The starting design was a nanobody that sat against the bacterial ethyl tert-butyl ether degradation protein EthD, mainly through its three CDR loops. All structures and binding effects described here, however plausible, are computed predictions and were not measured.

Target sequence: MVKIVFCLRRNPAMSTEEFQDYWRNRHASLVAERAASLGILRYVQSHRLQTAAFDYMADERGCHVPPYDGVAELWFGSEKVLTRTKAPPEAALEATRDLIADEARFIDLQNSPIFVAVEHEIL

Starting nanobody: QVQLVETGGGLVQPGGSLRLSCAASGFTGIIVGMGWARQVPGKGLEWVSYILGAIIIYYQDSVKGRFTISRDNAKSTVYLQMNSLKPEDTAVYYCATEEYDVEDGEFYASWGQGTQVTVSS

Folding the sequences together gives this model.
């Protein structure tokens, strides 16, 4: 099992509140509707808490990179779902395009890293 | 106006290697896909390899394990590393891109002029 980790920076034209609302209430539905055609087994959104109460964690470690506004995680059965040797089904291509187009509405895509990971459960 | 600059084609012996490169410029939207198709003599145009997004990769069965596609997003450039070349890989190779325009909400395809790859003794 592998996952996509998408580290989101908010579209600067949106407030934090608008970004969180769009992501949770609009974009989430699109992902859910496309999940089967894309092979998504699980989808989780982590929204950064809007508080200074936890800033000390970065300060005491000398972390200087601004935090992301959130993290999306999407699970797949294997890497083979993402790397294909047959032409992708048209539904999967259209679902991918639909997600990218919607992401461009609320995500600063050029500043938002995305990568594939494997999990190692430690606890 | 999108321009695609292809390099790296040429004549090579069977078993040899070539690296194709394609740099995109003049786009106004987001480059969401990049890849390579080829025109084999006497056959239609066929996809060789394509990247959609950062990590979704397609390879035609006949090239998997021999060819590797890669992308440098900072340079808007796609590469095709071709190893263990065979005479049947002889073709005109075309670079293709897919762009998403945020303002009109449409996807656009662009194609290069093609570069000849010839695998022959």
């Amino acid at each position: 099992m592998v996952k996509i980790v998408f580290c989101l920076r908010r579209n600067p034209a949106m407030s934090t509140e608008e970004f969180q609302d769009y992501w949770r209430n609009r974009h989430a539905s699109l992902v859910a509707e496309r999940a089967a055609s894309l092979g998504i087994l699980r989808y989780v959104q982590s929204h950064r808490l809007q508080t200074a109460a936890f800033d000390y964690m970065a300060d005491e470690r000398g972390c200087h990179v601004p935090p992301y506004d959130g993290v999306a995680e999407l699970w797949f059965g294997s890497e083979k779902v993402l790397t294909r040797t047959k032409a992708p089904p048209e539904a999967a291509l259209e679902a991918t395009r639909d997600l990218i187009a919607d992401e461009a509405r609320f995500i600063d895509l050029q500043n938002s890293p995305i990568f594939v990971a494997v999990e190692h459960e430690i606890l | 106006q999108v321009q695609l600059v292809e390099t790296g084609g040429g004549l090579v012996q069977p078993g040899g290697s070539l690296r194709l490169s394609c740099a995109a410029s003049g786009f106004t939207g987001i480059i969401v896909g990049m890849g390579w198709a080829r025109q084999v003599p006497g056959k239609g145009l066929e996809w060789v390899s394509y990247i959609l997004g950062a990590i979704i990769i397609y390879y035609q069965d006949s090239v998997k394990g021999r060819f590797t596609i890669s992308r440098d997003n900072a340079k808007s450039t796609v590469y095709l590393q071709m190893n263990s070349l065979k005479p049947e890989d002889t073709a005109v190779y075309y670079c293709a891109t897919e762009e998403y325009d945020v303002e009109d909400g449409e996807f656009y395809a662009s194609w290069g002029q093609g570069t000849q790859v010839t695998v022959s003794s």

With each chain numbered sequentially, I30 and V32 of CDR1 rested on target L109 and I100. In CDR2, L52 met target T96, Y58 covered target K86, A87 and P88, and I57 and Y59 made backbone hydrogen bonds in the target's L82–R84 loop. Framework K64 touched target T85. In CDR3, E98 formed a salt bridge with target R97, with Y100 and F107 lying along the same helix. Each candidate carried swaps in the nanobody and was compared with the parent sequence, the best design up to that point.

The first candidate changed I to L at position 57 and F to Y at position 107. I57 had hydrogen-bonded through its backbone to target L82 and R84, and F107 had touched target R97 and A101. It ranked worse and could not be placed reliably. Leucine keeps the same backbone groups, so those bonds offered no obvious explanation.

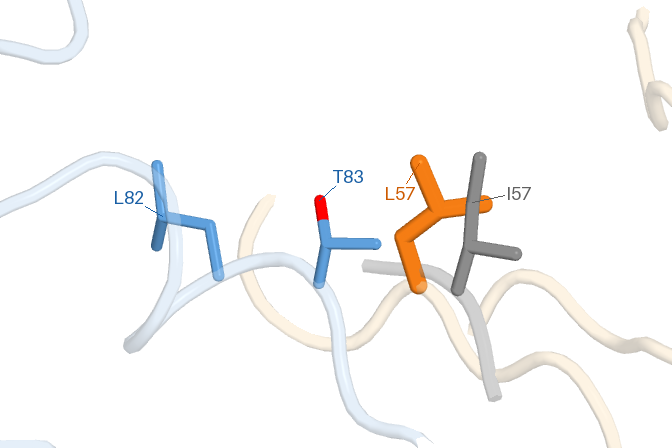
I to L at position 57 near target L82 and T83, with the old side chain gray, the new one orange and target residues blue. In every panel, a dashed line is a polar contact in that particular model; the text follows the consensus of the predictions, so the two can differ.

Next came A to K at position 54, which had grazed target I114, and Y to P at position 59, whose backbone had bonded to target R84. This pair underperformed in silico, with no dependable binding mode. Proline lacks an amide hydrogen and may have disrupted the backbone pairing, while lysine brought charge near a nonpolar residue.

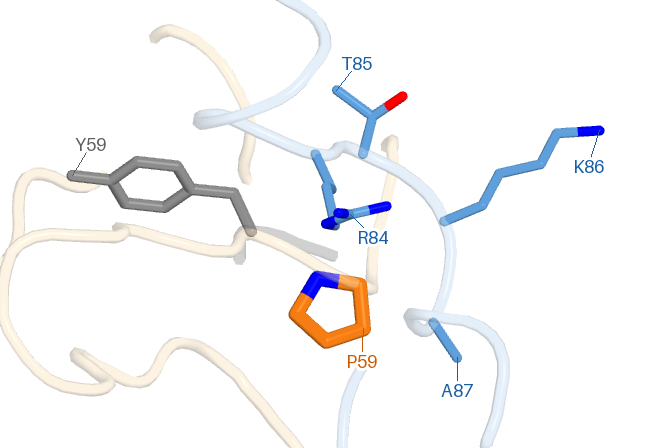
Y to P at position 59, laid onto the parent's pose beside target R84 to A87.

Another candidate combined I to L at position 55, Y to W at position 58 and E to K at position 98. I55 had brushed target I4 and L82, Y58 had covered target K86 to P88, and E98 had paired with target R97. The swaps were expected to reduce affinity, and the placement became uncertain. A lysine facing arginine was a plausible cause, although it was not tested alone.

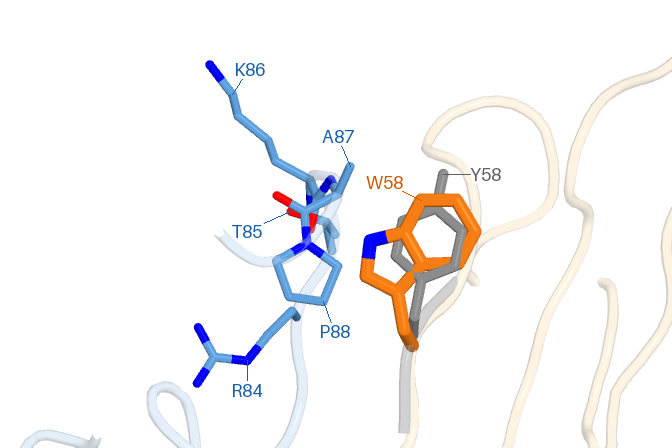
Y to W at position 58, laid onto the parent's pose beside target R84 to P88.

The fourth candidate changed I to F at position 55 and I to L at position 56. Both isoleucines had made only glancing contact, I55 with target I4 and L82, and I56 with target L82, R84 and T96. It ranked far better and became the parent sequence. F55 settled against target I4 and F76, and L56 against target L82. Elsewhere, I30 gained target I100 and L52 gained target A92 and L93, while CDR3 lost some contact with target A101 and A104. CDR2 appeared to fit the hydrophobic surface more snugly.

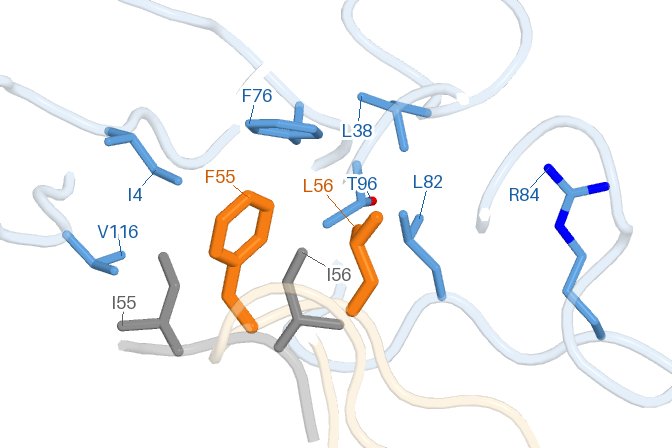
I to F at position 55 and I to L at position 56, among target residues including I4, L38, F76 and L82.

On this background, I to P at position 31, G to L at position 33 and Y to I at position 58 were made together. I31 had skimmed target I100, G33 had no steady partner, and Y58 had lain across target R84 and A87 to P89. The candidate outperformed its parent in silico, and all three swaps were carried forward. P31 remained peripheral, L33 reached target L93, and I58 rested on target P89. Nanobody Y50 shifted from target P88 to P89, and D61 lost a backbone bond to target T85. The new hydrophobic contact at position 33 may have helped, but credit could not be divided.

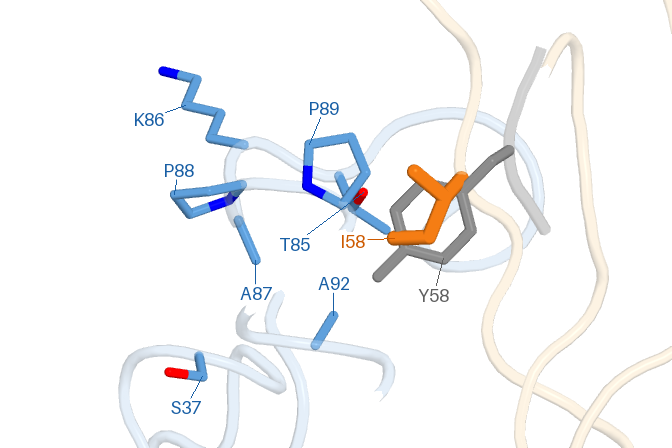
Y to I at position 58, with target residues including P88, P89 and A92.

The next swaps were L to H at position 52 and L to M at position 56. L52 had sat against target A92, L93 and T96, and L56 now lay against target L38. A large reduction in affinity was expected, and no trustworthy complex emerged. Polar histidine probably suited this largely nonpolar helix face poorly, though methionine may have contributed.

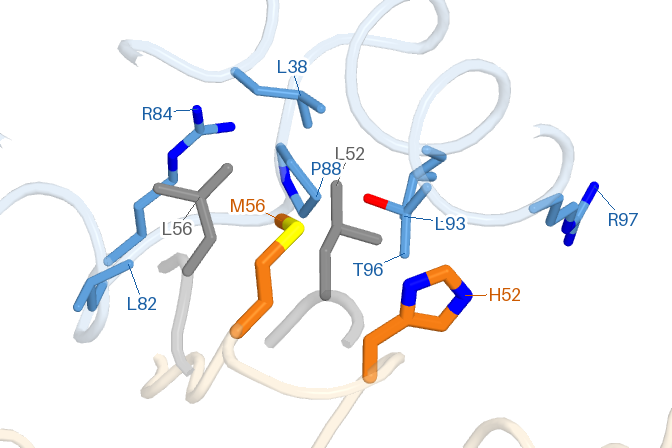
L to H at position 52 and L to M at position 56, near target residues including L38, L93 and T96.

The seventh candidate carried Y to F at position 50, L to A at position 52 and Y to S at position 100. Y50 had touched target P89 and hydrogen-bonded to its backbone, L52 had met target A92, L93 and T96, and Y100 had covered target I100 and A101. It ranked far worse, without a well-defined pose. Removing a hydroxyl and shrinking two side chains likely stripped away too much contact.

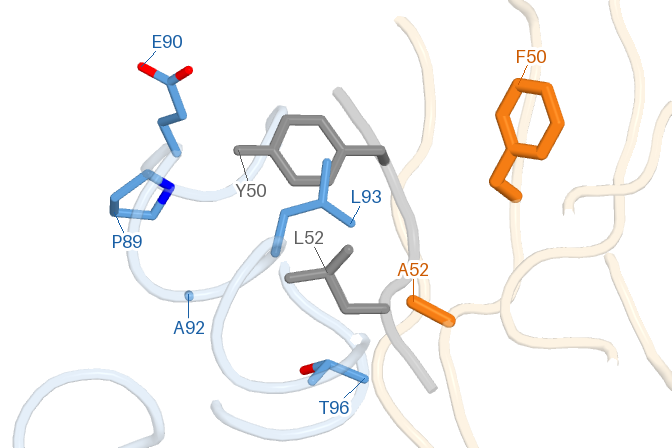
Y to F at position 50 and L to A at position 52, beside target P89, E90, A92, L93 and T96.

I to T at position 58 was then paired with E to W at position 98, altering the partners of target P89 and R97, respectively. The result underperformed badly in silico and had no reliable placement. Threonine offers proline less nonpolar surface, and tryptophan cannot form a salt bridge, so either could have been responsible.

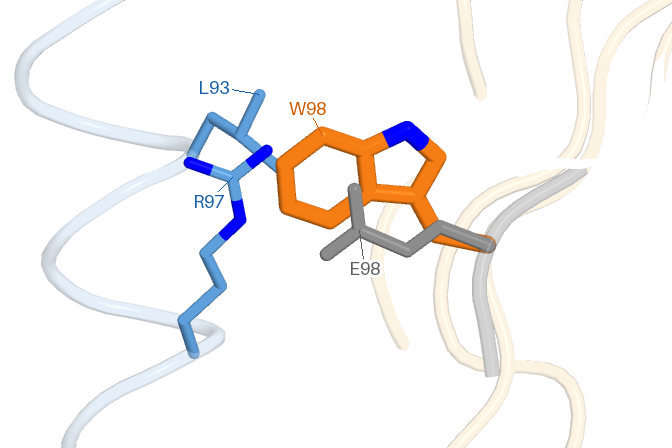
E to W at position 98, laid onto the parent's pose near target L93 and R97.

Another candidate restored two starting residues, with L to G at position 33 and L to I at position 56. These leucines had contacted target L93 and L38, respectively. It ranked far worse, and its position on the target was unresolved. Glycine left no side chain to meet target L93, a plausible cost, although earlier parents had managed with it.

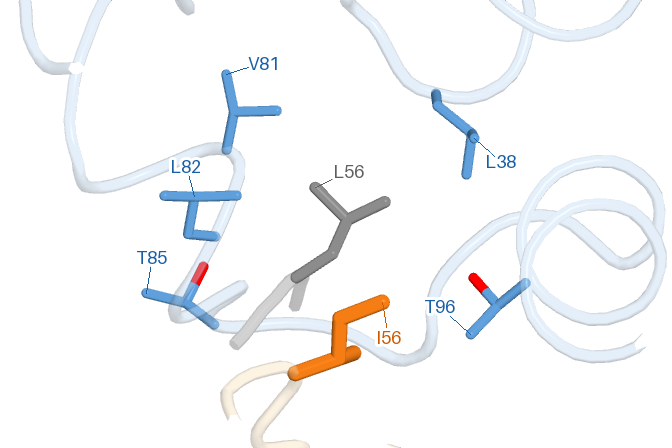
L to I at position 56, with target L38, V81, L82, T85 and T96.

The same partners of target L93 and L38 were then changed by L to A at position 33 and L to S at position 56. Affinity was expected to fall sharply, and no convincing pose was found. Both replacements were probably too short for their leucine partners, and serine was also polar.

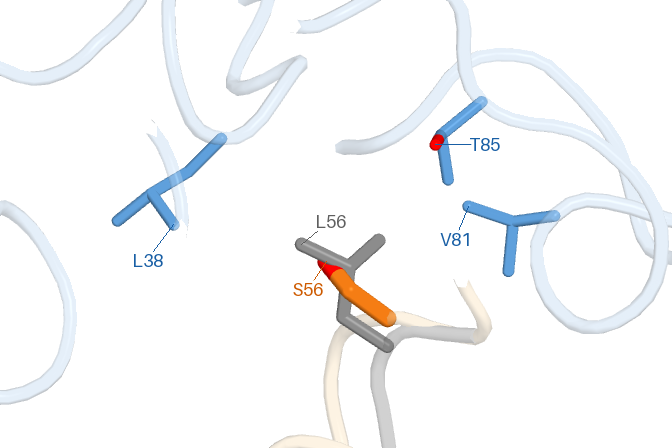
L to S at position 56, laid onto the parent's pose near target L38, V81 and T85.

The eleventh candidate changed F to L at position 55, which had touched target I4 and F76, and Y to F at position 59, which now touched target T83. It ranked about the same, and the parent sequence was retained. L55 kept both partners, F59 only brushed target T83 and T85, and nanobody Y50 lost its packing against target P89. Position 55 thus seemed to need a well-fitting hydrophobe, not necessarily a ring.

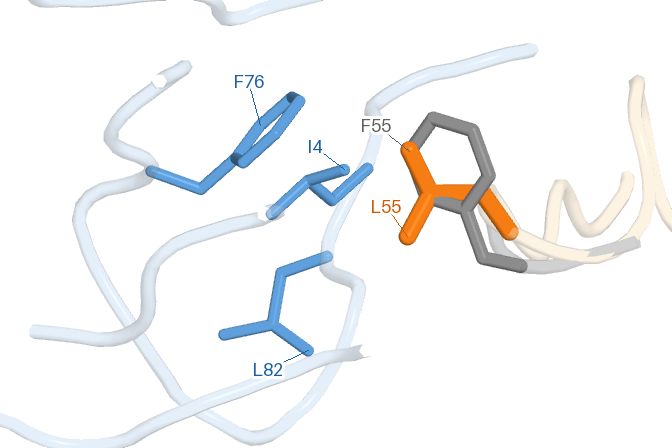
F to L at position 55, facing target I4, F76 and L82.

Y to R at position 50 and Y to K at position 59 replaced the rings that had met target P89 and T83. This candidate ranked far worse and could not be positioned with confidence. Flexible, charged side chains were likely poor substitutes against these uncharged residues.

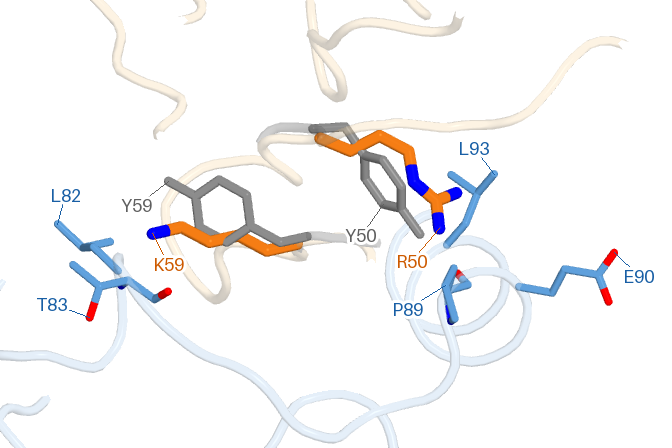
Y to R at position 50 and Y to K at position 59, laid onto the parent's pose near target residues including T83 and P89.

In CDR3, Y to G at position 100 accompanied F to L at position 107. Y100 had covered target I100 and A101, and F107 had leaned on target R97. The pair strongly underperformed in silico, leaving the binding mode unclear. Losing both rings presumably left much of that helix uncovered.

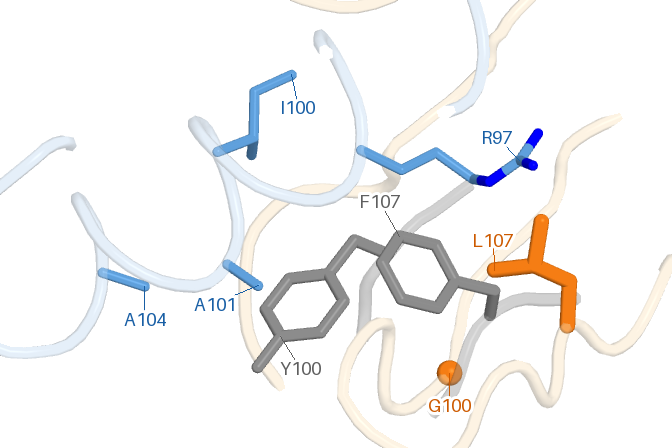
Y to G at position 100 and F to L at position 107, along target R97, I100, A101 and A104.

The following candidate made Y to W swaps at positions 59 and 100, where the tyrosines had met target T83 and target I100 and A101, respectively. It was expected to reduce affinity substantially and gave no dependable pose. The larger indole may have fitted poorly at either site.

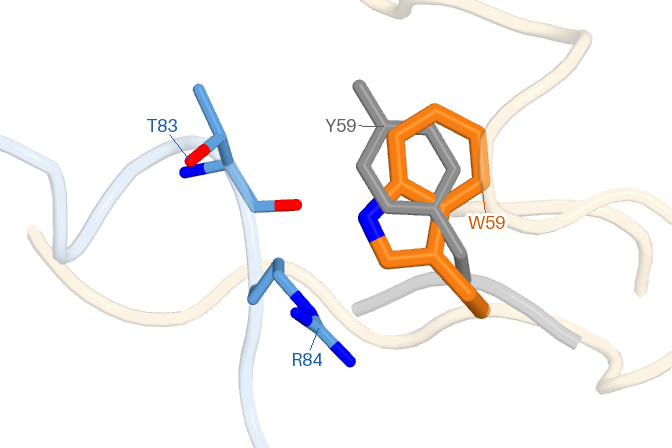
Y to W at position 59, laid onto the parent's pose beside target T83 and R84.

Y to F at position 100 and F to Y at position 107 exchanged the rings facing target I100 and A101 and target R97. The candidate ranked far worse, again with uncertain placement. The contacts did not explain so large an effect from moving a hydroxyl, although Y107 had also appeared in the first candidate, which ranked worse.

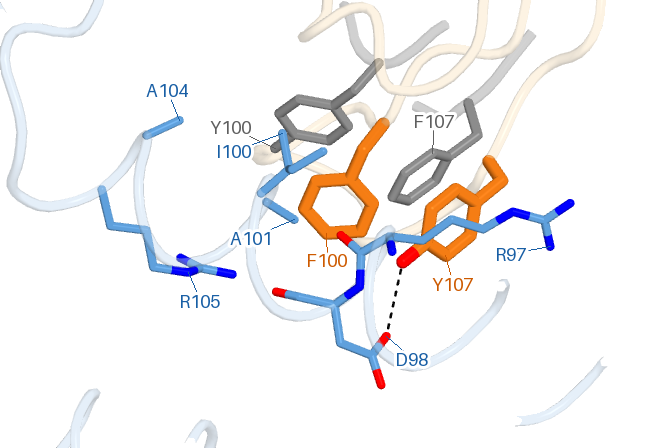
Y to F at position 100 and F to Y at position 107, near target residues including R97, I100 and A101.

Back in CDR2, L to Y at position 52 was combined with F to M at position 55. L52 had contacted target A92, L93 and T96, and F55 target I4 and F76. This design underperformed by a wide margin in silico and lacked a credible pose. Since position 55 had tolerated leucine, suspicion fell more on the bulky tyrosine. Histidine and alanine at position 52 had also accompanied large losses, suggesting a close fit for leucine.

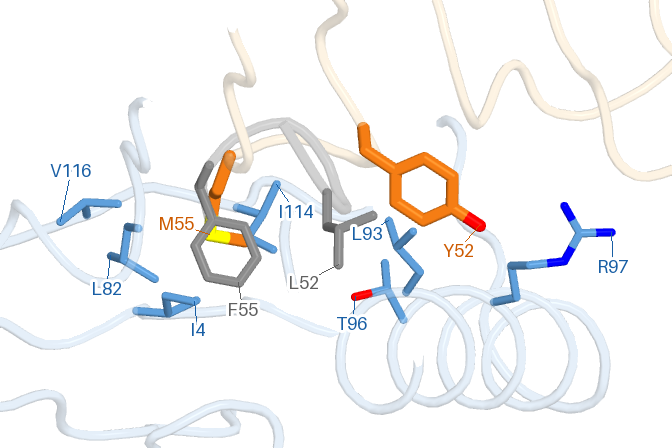
L to Y at position 52 and F to M at position 55, among target residues including I4, L93, T96 and V116.

The seventeenth candidate changed L to I at position 56, the partner of target L38, and D to S at position 104, which had no steady contact. It was expected to enhance affinity and became the parent sequence. I56 kept target L38 and added target F76, while S104 made no lasting contact. Framework W47 gained packing against target P89 as Y50 lost it. Isoleucine's branching may have suited the pocket, though an indirect effect of removing the charge could not be excluded. The result also pointed to G33 as the likelier liability when I56 was tried earlier.

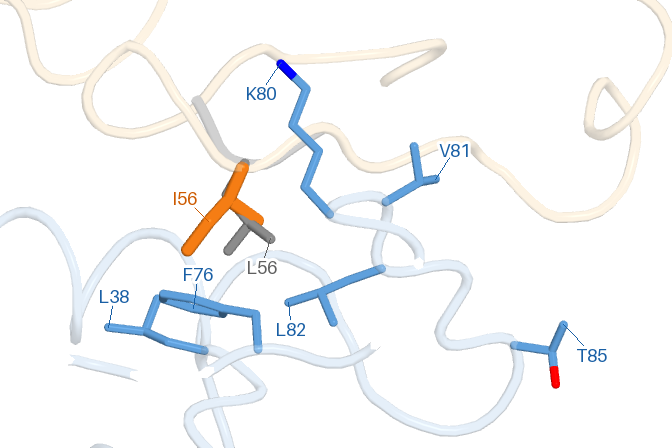
L to I at position 56, with target residues including L38, F76, V81 and L82.

This design was the best overall, ranking far better than the start, with a moderately confident predicted interface. It retained P31, L33, F55, I58 and S104, while position 56 had returned to isoleucine.

Final nanobody: QVQLVETGGGLVQPGGSLRLSCAASGFTGIPVLMGWARQVPGKGLEWVSYILGAFIIIYQDSVKGRFTISRDNAKSTVYLQMNSLKPEDTAVYYCATEEYDVESGEFYASWGQGTQVTVSS

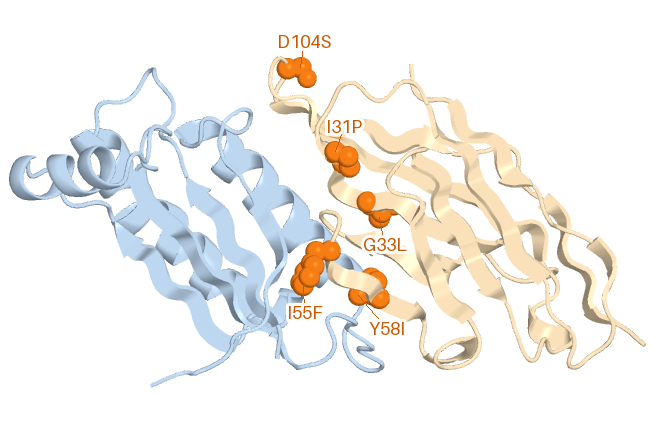
The final complex, with the target pale blue, the nanobody pale orange and side chains that differ from the start as orange spheres.

The predictions favored a mostly hydrophobic interface with closely matched side chains. On the nanobody, they favored phenylalanine or leucine at position 55 against target I4 and F76, isoleucine at 56 against target L38 and F76, leucines at 33 and 52 around target L93, and isoleucine at 58 on target P89. Along the target helix, they favored keeping E98 and F107 opposite R97 and Y100 over I100 and A101. Candidates fared poorly when they shrank these anchors, removed the salt bridge, exchanged the CDR3 rings, or put charged or bulkier residues at positions 50, 52 or 59. Because every swap was made alongside others, these preferences remain inferences.